The target is UPF0738 protein A6K24_07015 from Metabacillus.

Target sequence: MNKRVELTKAMIDNNSLILHPESNSIEMQGLQAKGQMLVDSDQLAFIYILETADEFVYAGLPHTIWTELREAKDKGLKVILQIKEQNLELVELFDELDYLLENIKGNANYGEEMEKKVVELFSLT

Starting binder sequence: MRPQFILMSAEKAKKVAEEGIKGYDVHLIIFEEDGNYELNVYRDGELVEEYEFEEKDDAIEKMLEVARR

All structures here are predicted, and whether a mutation strengthens, weakens or maintains binding is decided by calculation, not experiment.

The first design makes two mutations in the binder's second helix, K56L and I60V, and is superior to the start by the score. Leucine keeps the lysine's contacts with target N2 and Y58 but removes a positive charge from beside target R4, while valine packs against target F56 and Y58 as isoleucine did. Relief of repulsion is a plausible reason, though the two effects cannot be separated. This becomes the template, the best design so far, on which new mutations are made and judged.

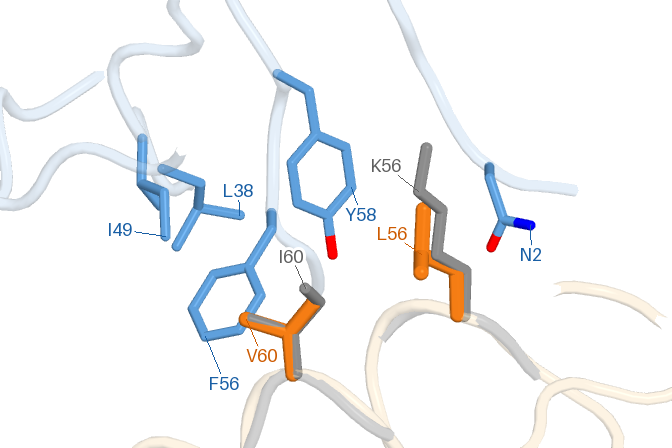
I60V and K56L near target N2, F56 and Y58, with old side chains gray, new ones orange and target residues blue. Here and below, any dashes link polar atoms that lie close in one sampled model; the discussion ignores those that don't recur across predictions.

Q4R, in the binder's first strand, is disfavored by the calculation. Both side chains lie against target N103 and Y110, but arginine trades the hydrogen bond to Y110 for bonds to target Y99 and N103. A long, charged residue may suit this neutral, polar patch less well than an amide. The template keeps Q4.

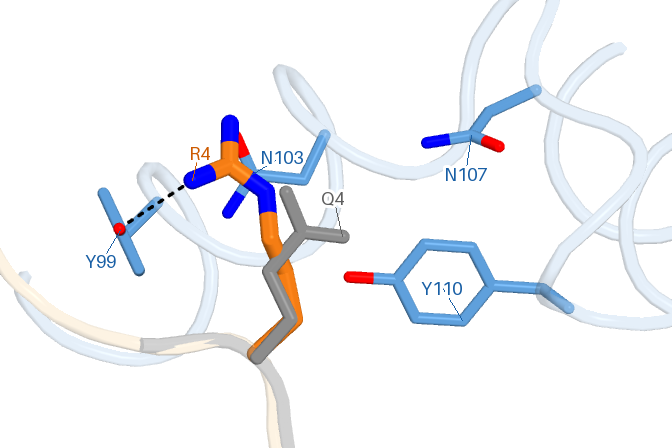
Q4R with target Y99, N103, N107 and Y110.

P3L with L56W is far inferior by the score. Leucine in the opening loop adds a backbone hydrogen bond to target N103, and tryptophan hydrogen-bonds to target Y58 but gives up target N2. Farther off, binder R2, S9 and V16 each lose a contact. Such scattered losses suggest a shifted fit, from either the bulky indole or the loss of proline's rigidity. Neither mutation is kept.

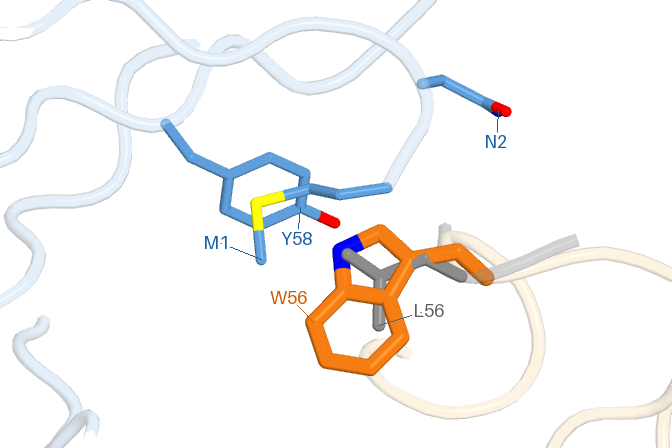
L56W with target M1, N2 and Y58.

The calculation strongly favors E19Q with H27Y. Position 19, in the first helix, has no lasting target contact before or after. On the second strand, histidine reached only target N109; tyrosine keeps those interactions, adds a hydrogen bond to target N107 and packs against target Y110. Binder Q4 also gains a bond to target N103. The larger ring is the more visible explanation, but removing a charge at 19 could contribute. Both mutations enter the template.

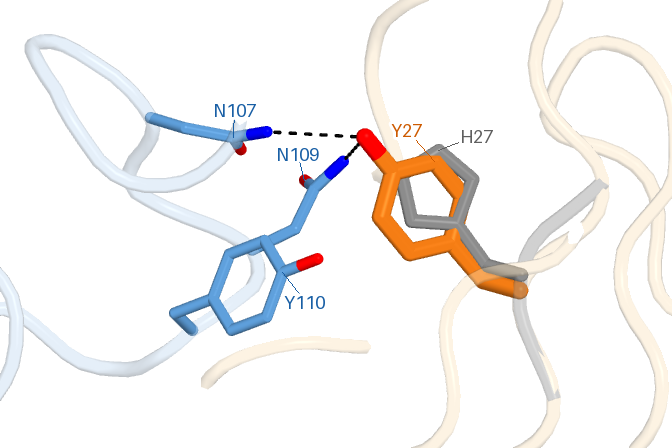
H27Y with target N107, N109 and Y110.

L7I leaves the score essentially level. This first-strand residue pairs with the backbone of target V39 and S41 and rests on target L38, and isoleucine does all of that too, as one might expect of a residue comfortable in strands. Binder P3 loses its backbone bond to target Y99 at no evident cost. L7 stays.

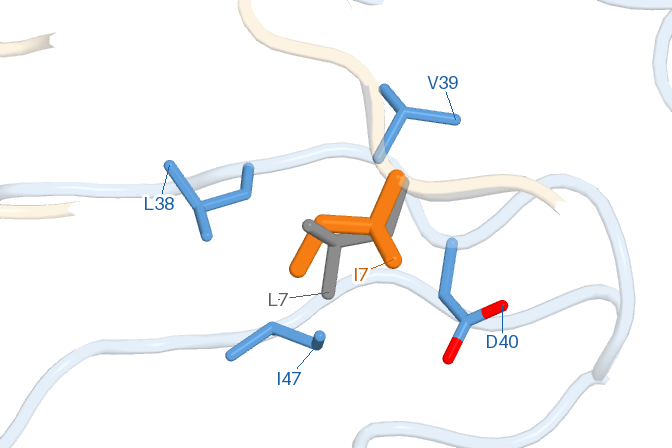
L7I with target L38, V39, D40 and I47.

Combining L7F and D57K gives a design that is far inferior by the score. Phenylalanine preserves the strand pairing but lies against target D40 instead of L38. In the second helix, aspartate had hydrogen-bonded to the backbone of target F56 and to target Y58, despite sitting near the negative target E55. Lysine removes that repulsion but loses both bonds, merely packing along target D54, E55 and F56. Either change could be costly, and both are dropped.

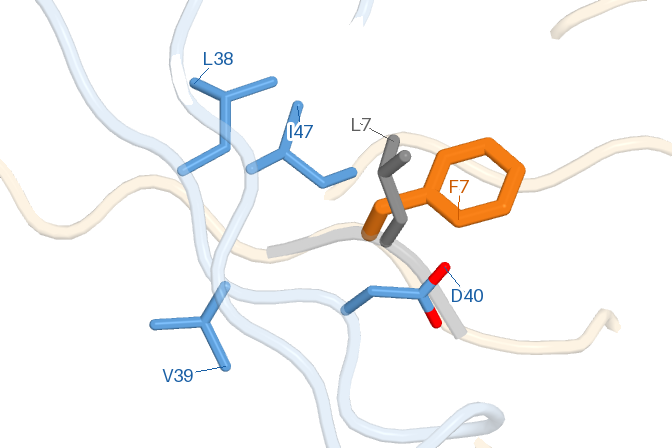
L7F with target L38, V39, D40 and I47.

K22E with D57S is disfavored by the calculation. Loop residue 22 bonds to target N109 through its backbone, so that contact survives the charge reversal. Serine at 57 still bonds to target Y58 but no longer engages target F56, and binder K12 switches its salt bridge from target D42 to E113. Serine may be too small to do aspartate's whole job, though the charge at 22 could also matter. The template stands.

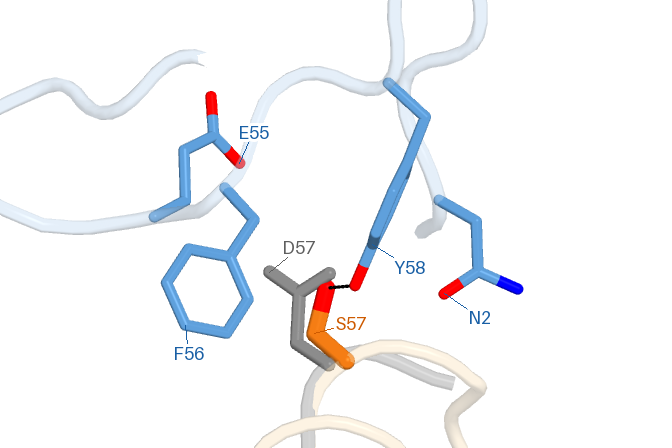
D57S with target N2, E55, F56 and Y58.

With L56F, the calculation shows no clear preference. The ring packs against target N2 and Y58 just as leucine does. Binder L64 picks up target F56, while binder P3, L7 and Y37 each give up a contact. There seems to be room for phenylalanine but no reward for it, so leucine remains.

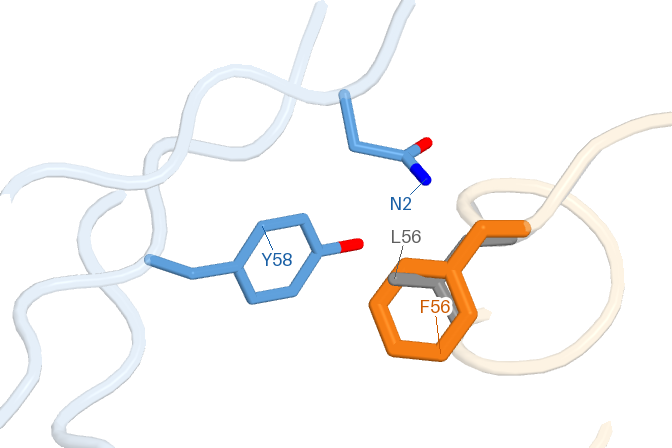
L56F with target N2 and Y58.

Q4P together with L56F is heavily disfavored. Glutamine in the template hydrogen-bonds to target Y99, N103 and Y110, whereas proline only packs against Y110, and the neighboring binder R2, P3 and F5 lose contacts as well. Phenylalanine at 56 now touches target M1 and Y58. Since L56F alone was neutral, proline is the likely cause: it has no polar side chain and probably distorts the start of the strand. The pair is discarded.

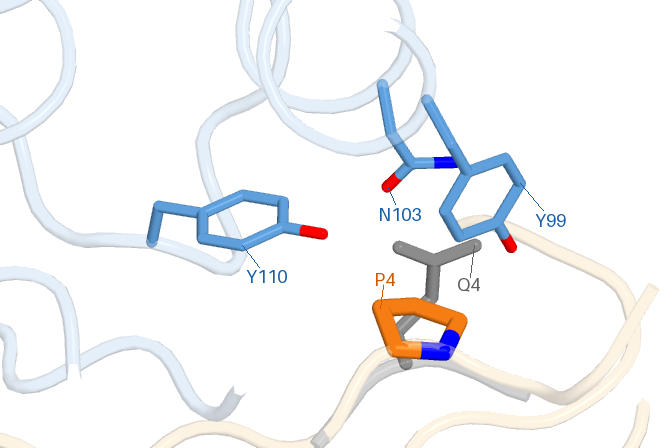
Q4P with target Y99, N103 and Y110.

By the score, K22Q with D57I is inferior. The backbone bond from 22 to target N109 again persists. Isoleucine at 57 packs on target E55 and makes a backbone bond to target N2, but cannot replace the carboxylate's hydrogen bonds to target F56 and Y58. Binder R2, P3 and K12 also lose polar contacts. This fits a need for a hydrogen-bond acceptor at 57 without isolating it, and neither mutation is retained.

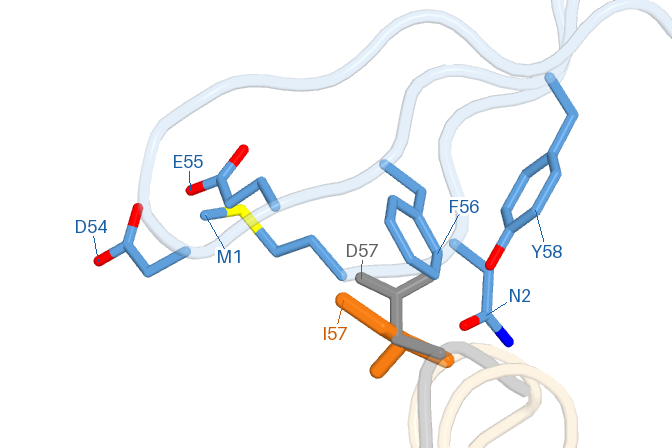
D57I with target N2, D54, E55, F56 and Y58.

Y27F is favored by the calculation. With the hydroxyl goes the residue's bonding to target N107 and N109, and the ring no longer holds any consistent target contact. Binder Q4 now bonds to those same asparagines, and binder I6 packs against N109, while bonds from binder R2 and P3 to target Y99, and from Q4 to target N103, disappear. Perhaps removing the hydroxyl lets the first strand settle against this target loop, though the contacts alone would not forecast a gain. F27 joins the template.

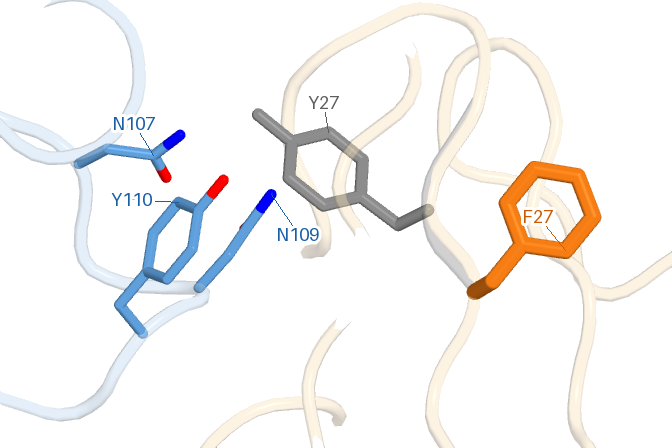
Y27F with target N107, N109 and Y110.

K12L, in the first helix, makes no appreciable difference to the score. Lysine hydrogen-bonds to target S41 and forms a salt bridge with target D42; leucine simply packs against both. Those polar interactions apparently bring little net benefit, as often happens when water competes for them. The template keeps lysine.

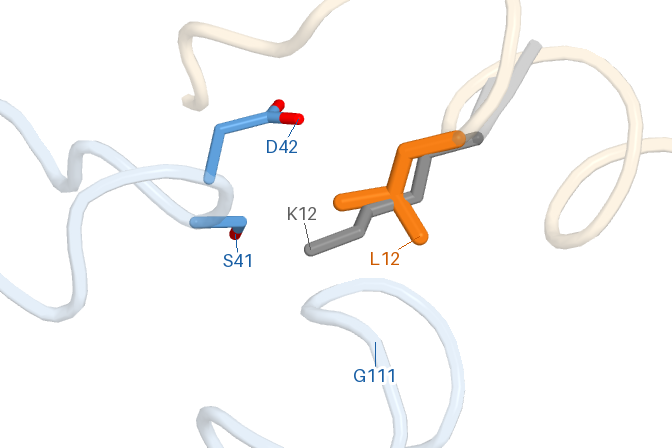
K12L with target S41, D42 and G111.

The design carrying V16T and M63F is markedly inferior by the score. Threonine in the first helix packs on target N109 as valine did, and position 63 in the second helix goes from grazing target L38 to grazing target Q36. Binder K12 loses its salt bridge, but K12L showed that to be tolerable. The contacts do not explain so large a drop; disturbed packing within the binder is one possibility. Both mutations are left behind.

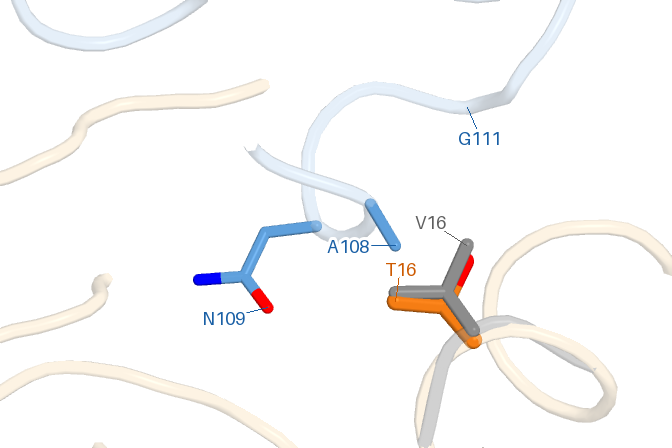
V16T with target A108, N109 and G111.

L7Y with L64Y is strongly disfavored by the calculation. Tyrosine at 7 keeps the strand pairing and the contact with target D40 that leucine makes in this template. Tyrosine at 64, in the second helix, extends from target Q36 to I49 as well. Meanwhile binder Q4 loses its bond to target N109, and binder F31 leaves target D42. Crowding by either ring could be responsible, and both leucines stay.

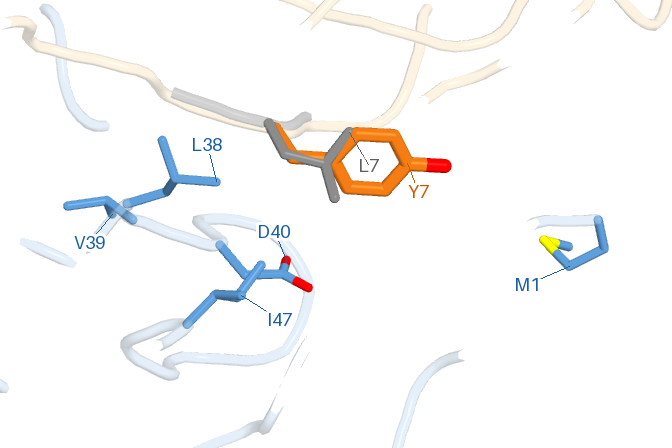
L7Y with target L38, V39, D40 and I47.

F31H comes out about even by the score. On the second strand, phenylalanine packs against target D42, and histidine hydrogen-bonds to it instead. A polar ring is a reasonable partner for a carboxylate, but the new bond may only repay the packing and hydration given up. F31 is retained.

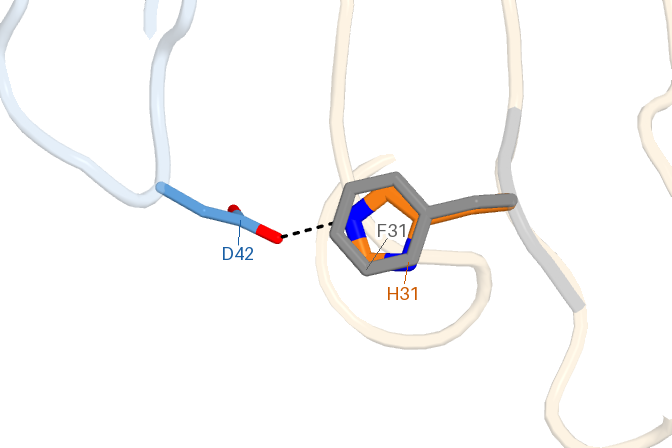
F31H with target D42.

The calculation is similarly indifferent to F5Y with I21V. Tyrosine in the first strand preserves both the packing on target L38 and the backbone pairing with target V39, and its hydroxyl finds no new target partner. Loop residue 21 only brushes target N109 in either form. These conservative mutations leave the template unchanged.

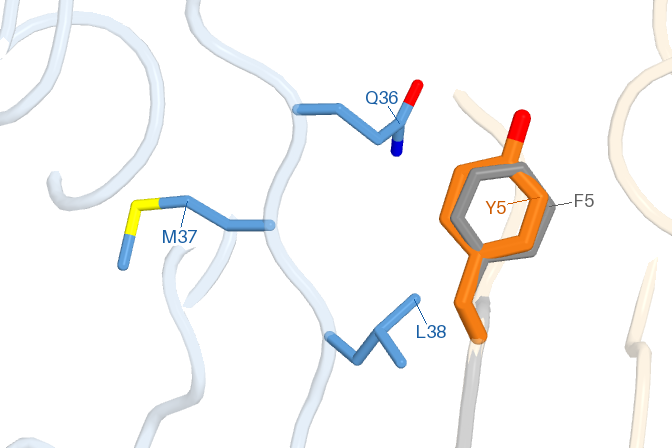
F5Y with target Q36, M37 and L38.

R2F with D57R is far inferior by the score. Phenylalanine in the opening loop still lies on target Y99, and adds a backbone bond to it, but forfeits the salt bridge with target E96. Arginine at 57 bonds to the backbone of target D54 in place of aspartate's bonds to target F56 and Y58. Once again a positive charge beside target E55 brings no evident rescue, although the lost salt bridge may share the blame. Neither is carried forward.

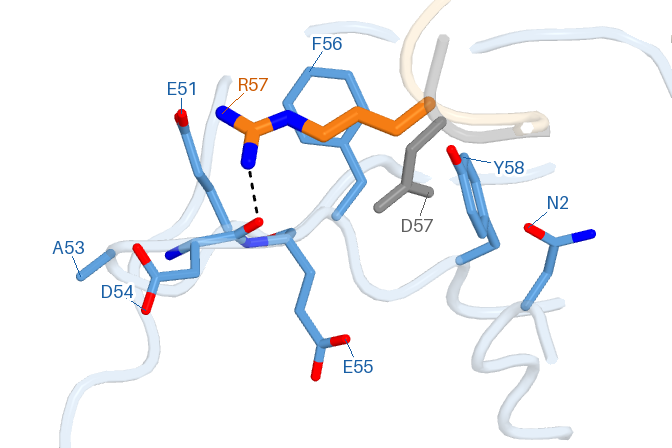
D57R with target D54, E55, F56 and Y58.

Pairing L7I with I21S is disfavored by the calculation. Isoleucine keeps the strand pairing and packs on target L38 rather than D40, while serine, like the residue it replaces, hardly reaches target N109. Binder Q4 and K22 lose their bonds to target N107 and N109, respectively, and binder K12 loses its salt bridge. L7I was neutral on an earlier template, so suspicion falls on serine, which may leave its loop without hydrophobic support. The template is kept.

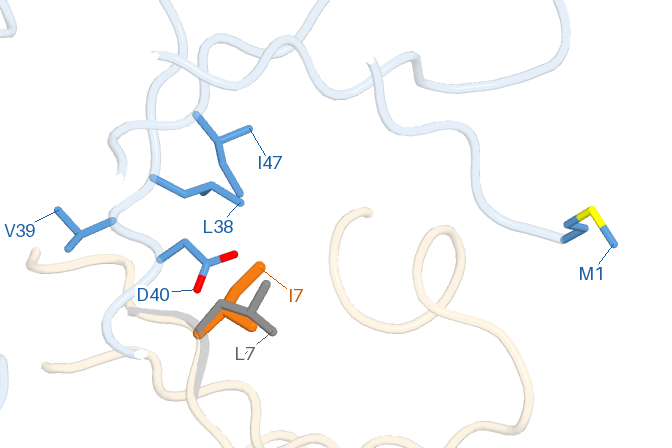
L7I with target L38, V39, D40 and I47.

K22E with E61Q proves much inferior by the score. Residue 22 retains its backbone bond to target N109, while position 61 in the second helix goes from packing on target F56 to scarcely meeting it. Binder Q4 and I6 both lose hold of target N109, and binder F31 of target D42. K22E has now appeared in two disfavored designs, but never alone, so the cause remains uncertain. Both mutations are rejected.

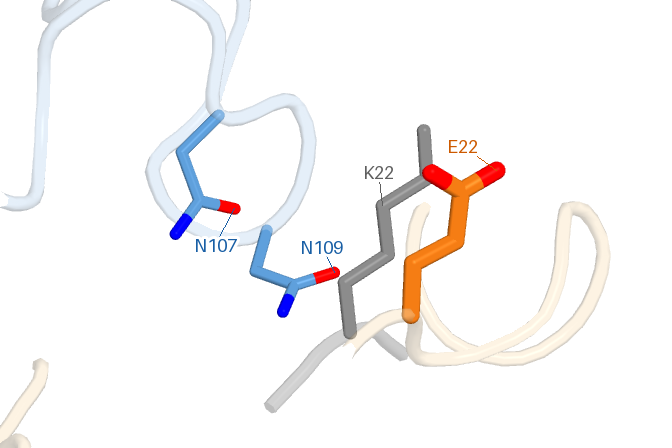
K22E with target N107 and N109.

The best design overall is the template made by Y27F, which differs from the start by E19Q, H27F, K56L and I60V. It is far superior to the start by the score, and its interface is predicted with confidence.

Final binder sequence: MRPQFILMSAEKAKKVAEQGIKGYDVFLIIFEEDGNYELNVYRDGELVEEYEFEELDDAVEKMLEVARR

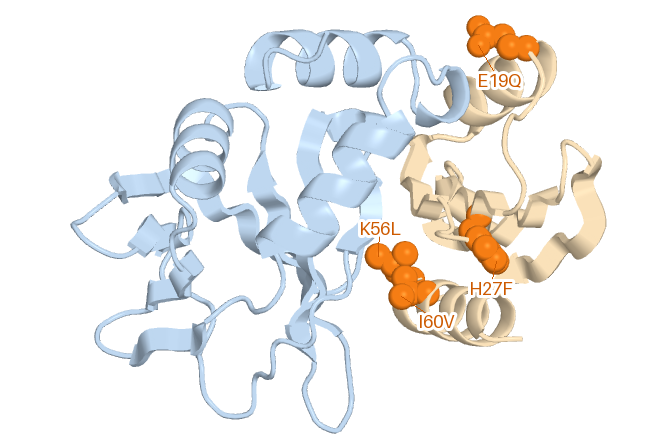
The final complex, with the target pale blue, the binder pale orange and side chains that differ from the start shown as orange spheres.

For this target, the predictions favor a binder strand whose backbone at positions 5 and 7 pairs with target V39 and S41. It carries an aromatic residue at 5 against target L38, and leucine or isoleucine at 7. Beside it, binder Q4, I6, V16 and the backbone of K22 engage the target stretch from N107 to Y110. Glutamine is preferred to arginine or proline at 4, and phenylalanine to tyrosine at 27. Binder R2 supplies a salt bridge to target E96, while positions 12 and 31, near target D42, accept either polar or nonpolar side chains.

On the other flank, target F56 and Y58 are best met, in the calculations, by uncharged, moderately sized residues at binder 56 and 60, with D57 providing hydrogen bonds and E61 packing alongside. Every design replacing D57 is disfavored, despite its proximity to target E55. Those designs all carry a second mutation, and the same caution applies to the other features the predictions advise against: aromatics at 7, 63 or 64, tryptophan at 56, hydroxyl side chains at 16 or 21, and replacement of R2 or K22.